The target was a DUF1330 domain-containing protein from Gammaproteobacteria, possibly one domain of a longer chain. Its binding site spanned strand residues, several loops and the adjoining helices.

Target sequence: MAAYVIFNYLQVFDEEKILDYRRQAHPTVGKYGGRVNVGPGEMLVLEGPASCFMIIAEFADVASARAWYESPEYQAARAIREQAAEVQVSIVPVRDR

Starting nanobody: QVQLQESGGGLVQPGGSLRLSCIASGRTDDIYTMGWFRQVPGKERTFVSGINLERDKTYYVNSVKGRFTISRDRAKNTVYLQMNSLKPEDTAVYYCAARLVYDRDLYWGQGTQVTVSS

A model of the two together, with the target as the first chain:
Amino acid sequence: MAAYVIFNYLQVFDEEKILDYRRQAHPTVGKYGGRVNVGPGEMLVLEGPASCFMIIAEFADVASARAWYESPEYQAARAIREQAAEVQVSIVPVRDR
Amino acid sequence: QVQLQESGGGLVQPGGSLRLSCIASGRTDDIYTMGWFRQVPGKERTFVSGINLERDKTYYVNSVKGRFTISRDRAKNTVYLQMNSLKPEDTAVYYCAARLVYDRDLYWGQGTQVTVSS
């Protein structure tokens, strides 16, 4: 069962730091079998609080997504964004068709 | 919408302190975050410090950590930036910014000059 990791960027404070974070984080996704399906871009918020953009990565399952998120490689990259943005990160399992 | 008025800028020697204030008016109940950016001539505004008003969570650029402190007075709709151990590199126009819950654009004050020199 596939899983999405969803990054909802609620507020970006330091754009240069976020660019640096993405350069460091992107290669770690592929190492754990993931793929970025939705990158940064315009997002239309139809209802509810505003948000800047979302990034969505797909992994083979929840276990793979968790292993990637908890990996030393990703956690080192994540530290770069900690003071640069407010981000909600969640794993959502996807039902088979 | 929301209006922001900064104050507290000035001239100070290296190692000195200043306290900036930003008073918000208008739709202040809808403010999600407030913060400070700074701009030197010829360059874009850059982030200095921010605060999430619901959680009181604070954010700082690395170059000011330990020297600057952001805080707020909820009753006065005011955010402060206490700037200690000022360096010449901190010289800039400091802008207050606010983001509302339902609007991703930032609202800006008019700026206050901070000059750090001998």

Residues are numbered sequentially along each chain, not by an antibody scheme, and all mutations were in the nanobody. However believable they seem, the structures and binding effects here were computed, not measured.

At the start, the nanobody's CDR1 and CDR2 met target Q11, F13, Q83 and E86, while CDR3 lay along target G48 to C52. Each variant was built on and compared with the current lead, initially this design.

## Variant 1: R104N

R104N in CDR3 sharply decreased predicted affinity. Arginine had hydrogen-bonded to the backbone of target M43 and C52, which the much shorter asparagine probably could not reach. The variant could not be placed reliably on the target.

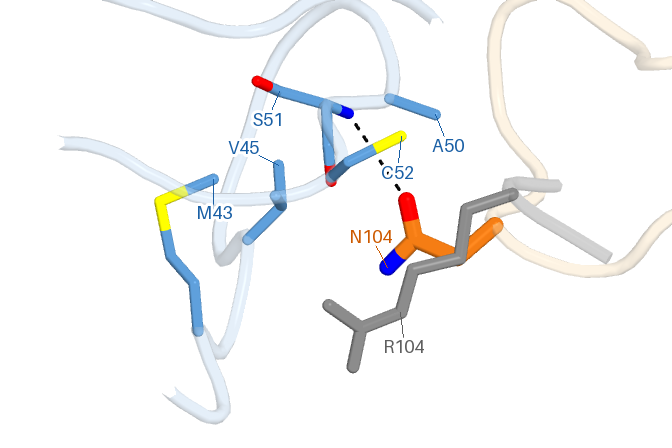
R104N near target M43 and C52, with the old side chain gray, the new one orange and target residues blue. Here and below, any dashes link polar atoms that lie close in one sampled model; the discussion ignores those that don't recur across predictions.

## Variant 2: N52D, Y59E, R104K

Together, N52D, Y59E and R104K were computed to be strongly unfavorable, leaving no trustworthy binding geometry. In CDR2, N52 had hydrogen-bonded to target E86, and Y59 had packed against target F13 and Q83. New acids near E86 may have been repelled, but the R104 substitution could also have contributed.

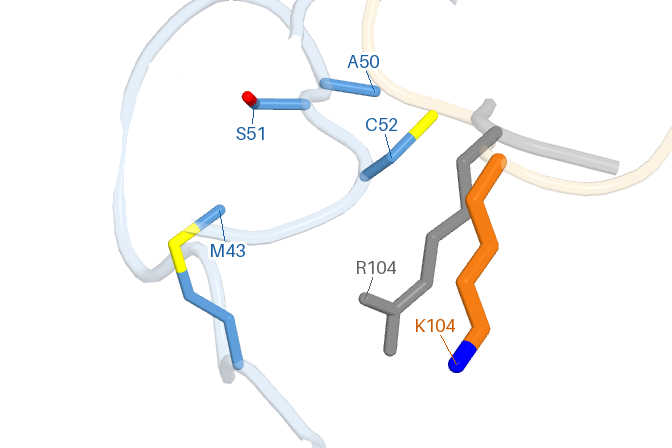
R104K, overlaid on the earlier pose, near target M43 and C52.

## Variant 3: T33E

With T33E in CDR1, the nanobody was predicted to bind far worse. Threonine had hydrogen-bonded to target Q11 and nestled against Q11 and F13. No dependable complex emerged, suggesting that a longer, charged side chain fitted poorly there.

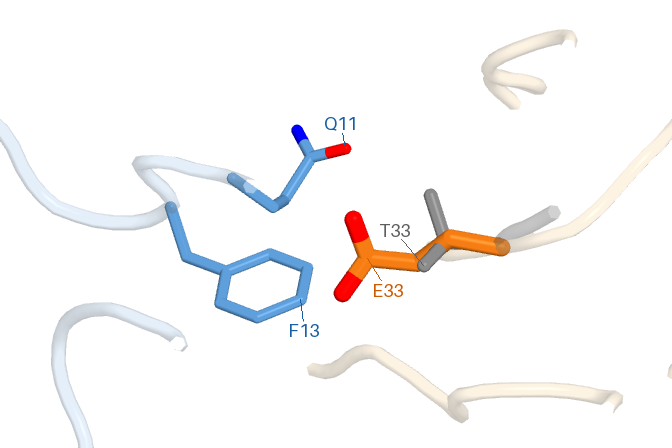
T33E, overlaid on the earlier pose, beside target Q11 and F13.

## Variant 4: R99K, Y102W, R104D

Predicted affinity decreased steeply with R99K, Y102W and R104D in CDR3, and the binding mode became uncertain. R99 had hydrogen-bonded to target Q11 and the backbone of L10 and A50, while Y102 had rested on target G48 and P49. Losing both arginines, versatile hydrogen-bond donors, was a plausible cause, though no mutation was isolated.

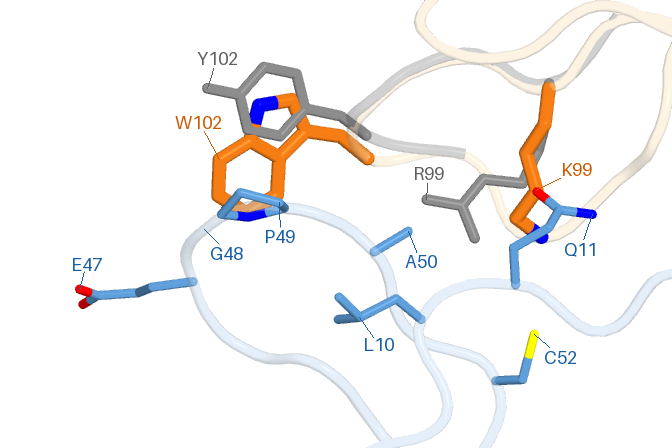
Y102W and R99K, overlaid on the earlier pose, near target L10, Q11, G48, P49 and A50.

## Variant 5: D103E

D103E in CDR3 left predicted affinity essentially unchanged. Both acids only grazed target A50, so the extra length apparently mattered little. The starting design remained the current lead.

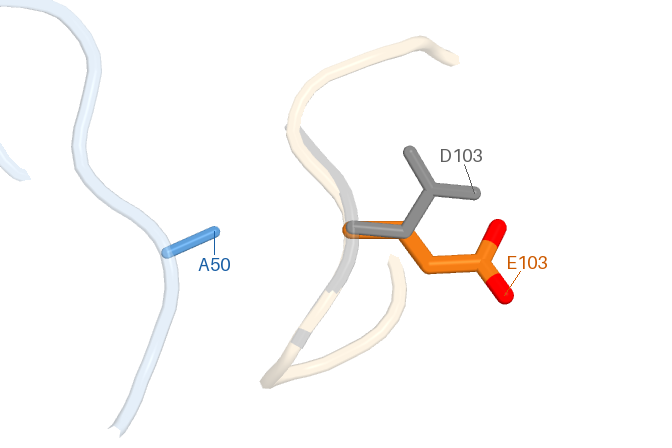
D103E beside target A50.

## Variant 6: Y59G, R99K, Y102N

The combination of Y59G, R99K and Y102N was predicted to bind much worse, without a credible pose. It removed the rings lying against target F13 and P49, along with the arginine at target Q11. Any of these losses could have been responsible.

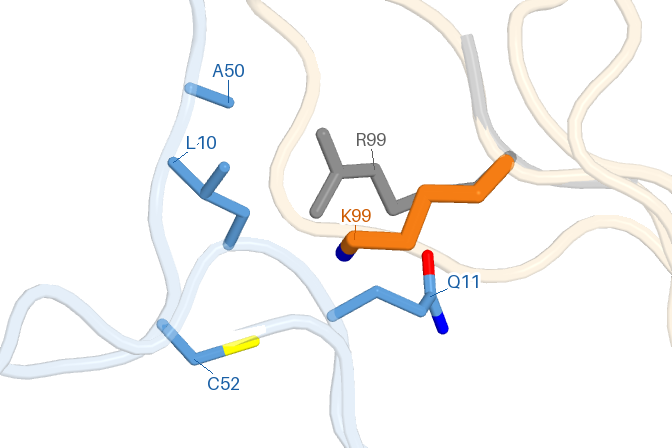
R99K, overlaid on the earlier pose, near target L10, Q11 and A50.

## Variant 7: N52V, V101I, D103E

N52V, V101I and D103E increased predicted affinity, and all three entered the current lead. V52 gave up asparagine's hydrogen bond to target E86 and only brushed F13 and E86. Binder Y59 replaced Y32 as a hydrogen-bond partner of E86, while Y32 packed against target L10. I101 preserved valine's packing against target P49 and backbone hydrogen bond with A50. Since D103E alone had been neutral, the gain probably came from one or both of the other mutations.

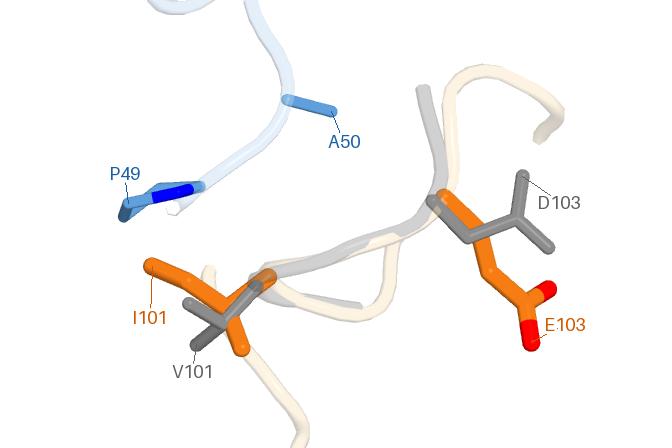
V101I and D103E beside target P49 and A50.

## Variant 8: V52S

V52S was computed to be highly unfavorable. Serine restored a hydrogen bond from this position to target E86, and binder Y32 regained its own, but Y32 left target L10 and Y59 lost its bond to E86. Extra hydrogen bonds need not help, since polar groups must shed water to form them. Nonpolar valine seemed to suit this spot better.

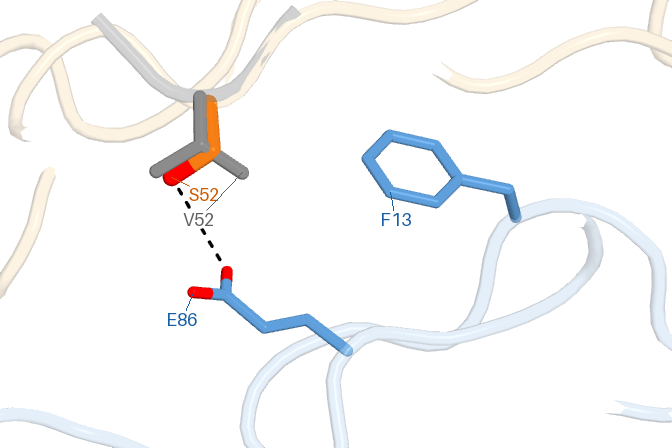
V52S near target F13 and E86.

## Variant 9: R55N

Predicted affinity decreased with R55N in CDR2. In the current lead, R55 formed a salt bridge with target E86, whereas the short, neutral asparagine made no lasting contact. A new hydrogen bond from binder N62 to target K17 apparently did not compensate.

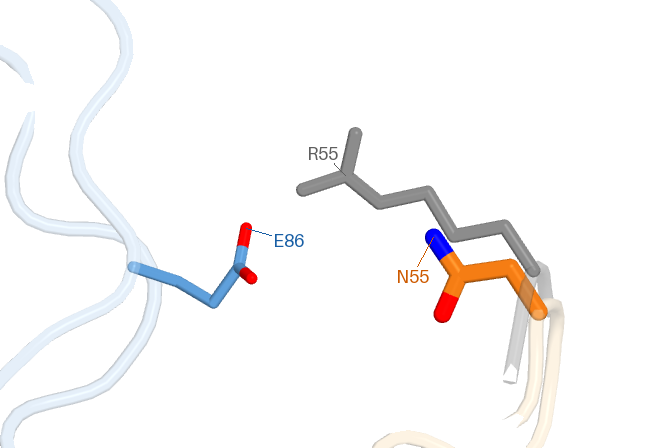
R55N near target E86.

## Variant 10: Y32H, R55N, I101V

The variant carrying Y32H, R55N and I101V was predicted to bind worse. H32 hydrogen-bonded to target E86 where tyrosine had packed against L10, and V101 kept isoleucine's contacts. Binder R55's salt bridge and Y59's hydrogen bond to E86 disappeared. R55N had been unfavorable alone, so the other mutations' effects remained unclear.

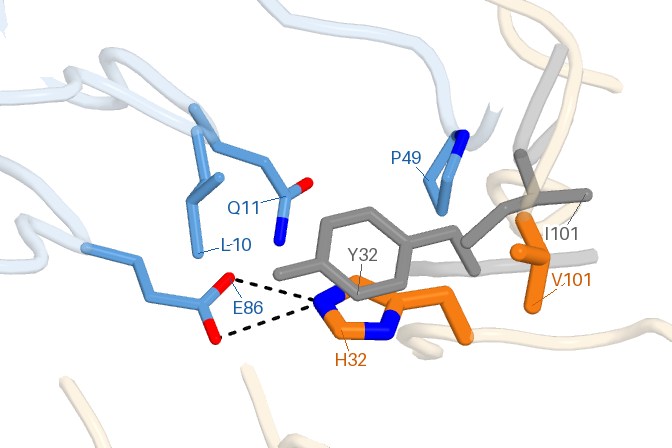
I101V and Y32H near target L10, Q11, P49 and E86.

## Variant 11: G50T

G50T in CDR2 was computed to be favorable and joined the current lead. Glycine had scarcely reached target F13, whereas threonine packed against the ring, probably filling spare space. Nearby, binder T33 lost its contact with F13, and Y32 exchanged packing on target L10 for a hydrogen bond to E86. Binder R104 also settled against target S51.

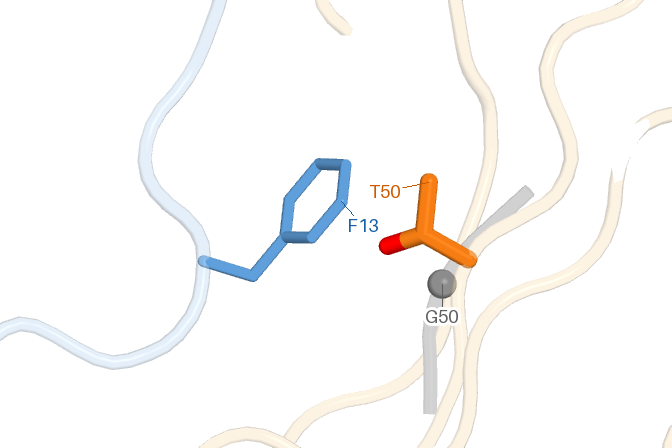
G50T beside target F13.

## Variant 12: Y32L

Y32L in CDR1 caused a large decrease in predicted affinity. Tyrosine had hydrogen-bonded to target E86; leucine, shorter and lacking a donor, held no stable contact. Binder Y59 also lost its bond to E86, suggesting that Y32 helped organize this patch.

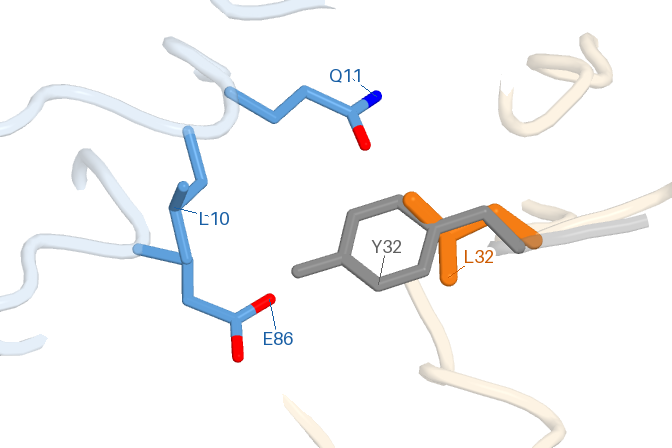
Y32L near target L10, Q11 and E86.

## Variant 13: I101Y

With I101Y, the nanobody was predicted to bind worse. Tyrosine retained both the packing against target P49 and the backbone hydrogen bond with A50, so the contacts did not explain the decline.

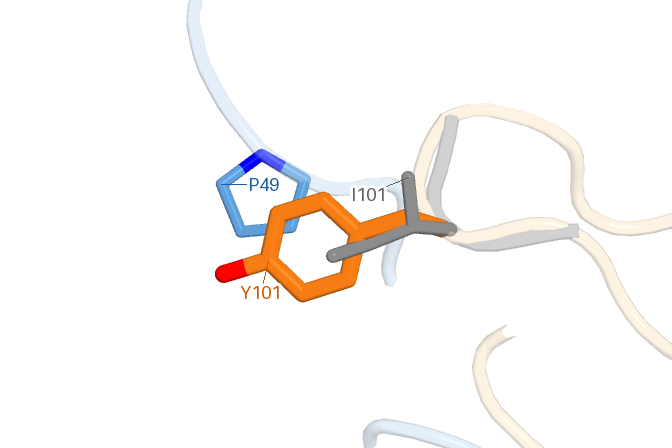
I101Y beside target P49.

## Variant 14: Y59L

Y59L was computed to be unfavorable. Leucine still packed against target F13 and Q83 but lost tyrosine's packing and hydrogen bond with E86, probably for lack of reach and a hydroxyl. New contacts, including a salt bridge from binder K57 to E86, did not make up the difference.

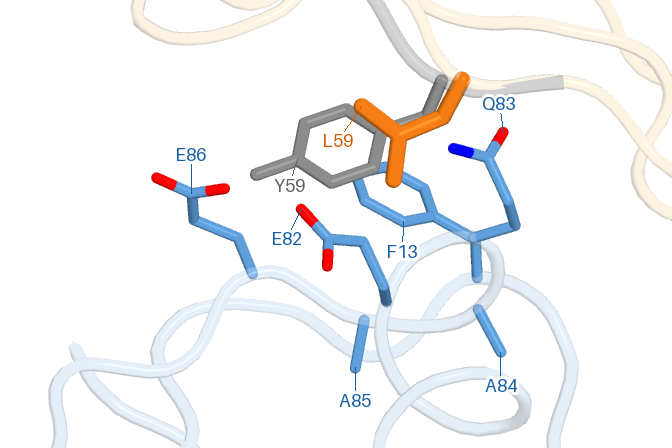
Y59L near target F13, Q83 and E86.

## Variant 15: T33S, R55G, L106W

T33S, R55G and L106W together made little difference to predicted affinity and were not carried forward. S33 kept the hydrogen bond to target Q11 but lost threonine's packing, and G55 gave up the salt bridge to target E86. In CDR3, W106 packed against target Q11 and F13, where leucine had merely skimmed Q11. Gains and losses may have cancelled.

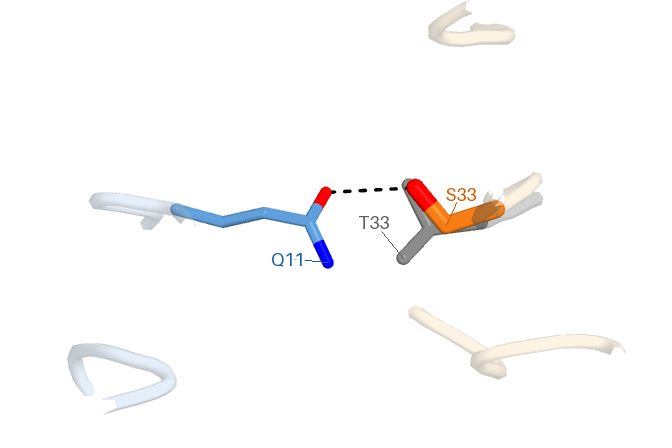
T33S beside target Q11.

## Variant 16: L106W

On its own, L106W increased predicted affinity and became part of the current lead. The broad indole ring packed against target F13, a contact leucine had lacked, and binder Y32 packed against target Q11 and E86. Binder R99 traded its bonds to the target backbone for one to Q11, and Y59 lost its hydrogen bond to E86. The result suggested that T33S, R55G or both had masked tryptophan's benefit.

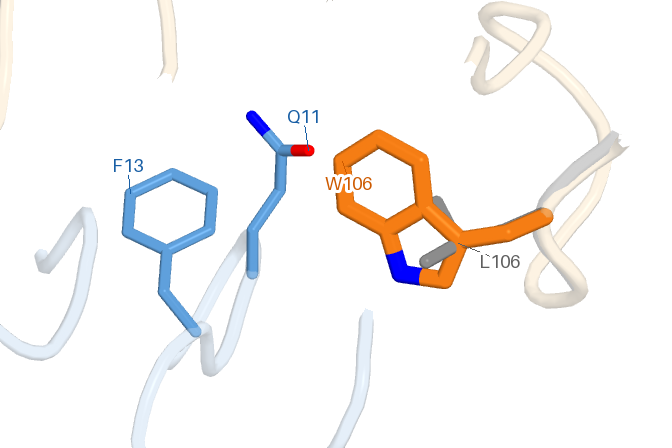
L106W near target Q11 and F13.

## Variant 17: Y59L

Repeated on the new current lead, Y59L was predicted to bind far worse, and no convincing complex formed in the model. Here tyrosine had packed against target F13, Q83 and E86 without a hydrogen bond to E86, so the ring's packing probably mattered in its own right.

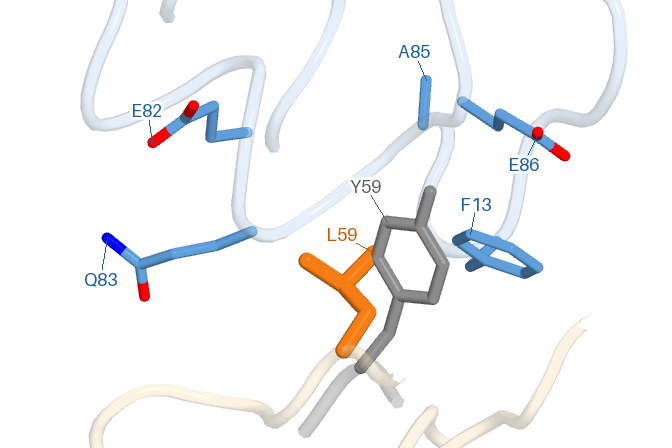
Y59L near target F13, Q83 and E86.

## The final design

Variant 16 was the best overall, combining G50T, N52V, V101I, D103E and L106W. It had a confidently modelled interface and was predicted to bind far better than the start.

Final nanobody: QVQLQESGGGLVQPGGSLRLSCIASGRTDDIYTMGWFRQVPGKERTFVSTIVLERDKTYYVNSVKGRFTISRDRAKNTVYLQMNSLKPEDTAVYYCAARLIYERDWYWGQGTQVTVSS

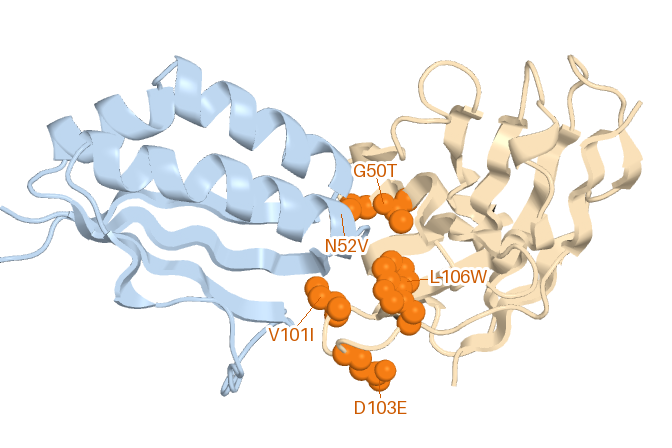
The final complex, with the target pale blue, the binder pale orange and side chains differing from the start as orange spheres.

## What the predictions favored

The predictions favored surrounding target F13 with packing side chains: binder T50, Y59 and W106, alongside framework F47. Around target E86, they favored tyrosines at binder positions 32 and 59, arginine at 55 and nonpolar valine at 52. Target Q11 was held by binder T33 and R99. Along the target's loop, binder I101 and Y102 covered P49 while R104 reached the backbone, though R99 and Y102 were never varied alone. Binder position 103 accepted either acid.

In the binder, the predictions argued against leucine at 32 or 59, glutamate at 33, serine at 52, asparagine at 55 or 104, and tyrosine at 101.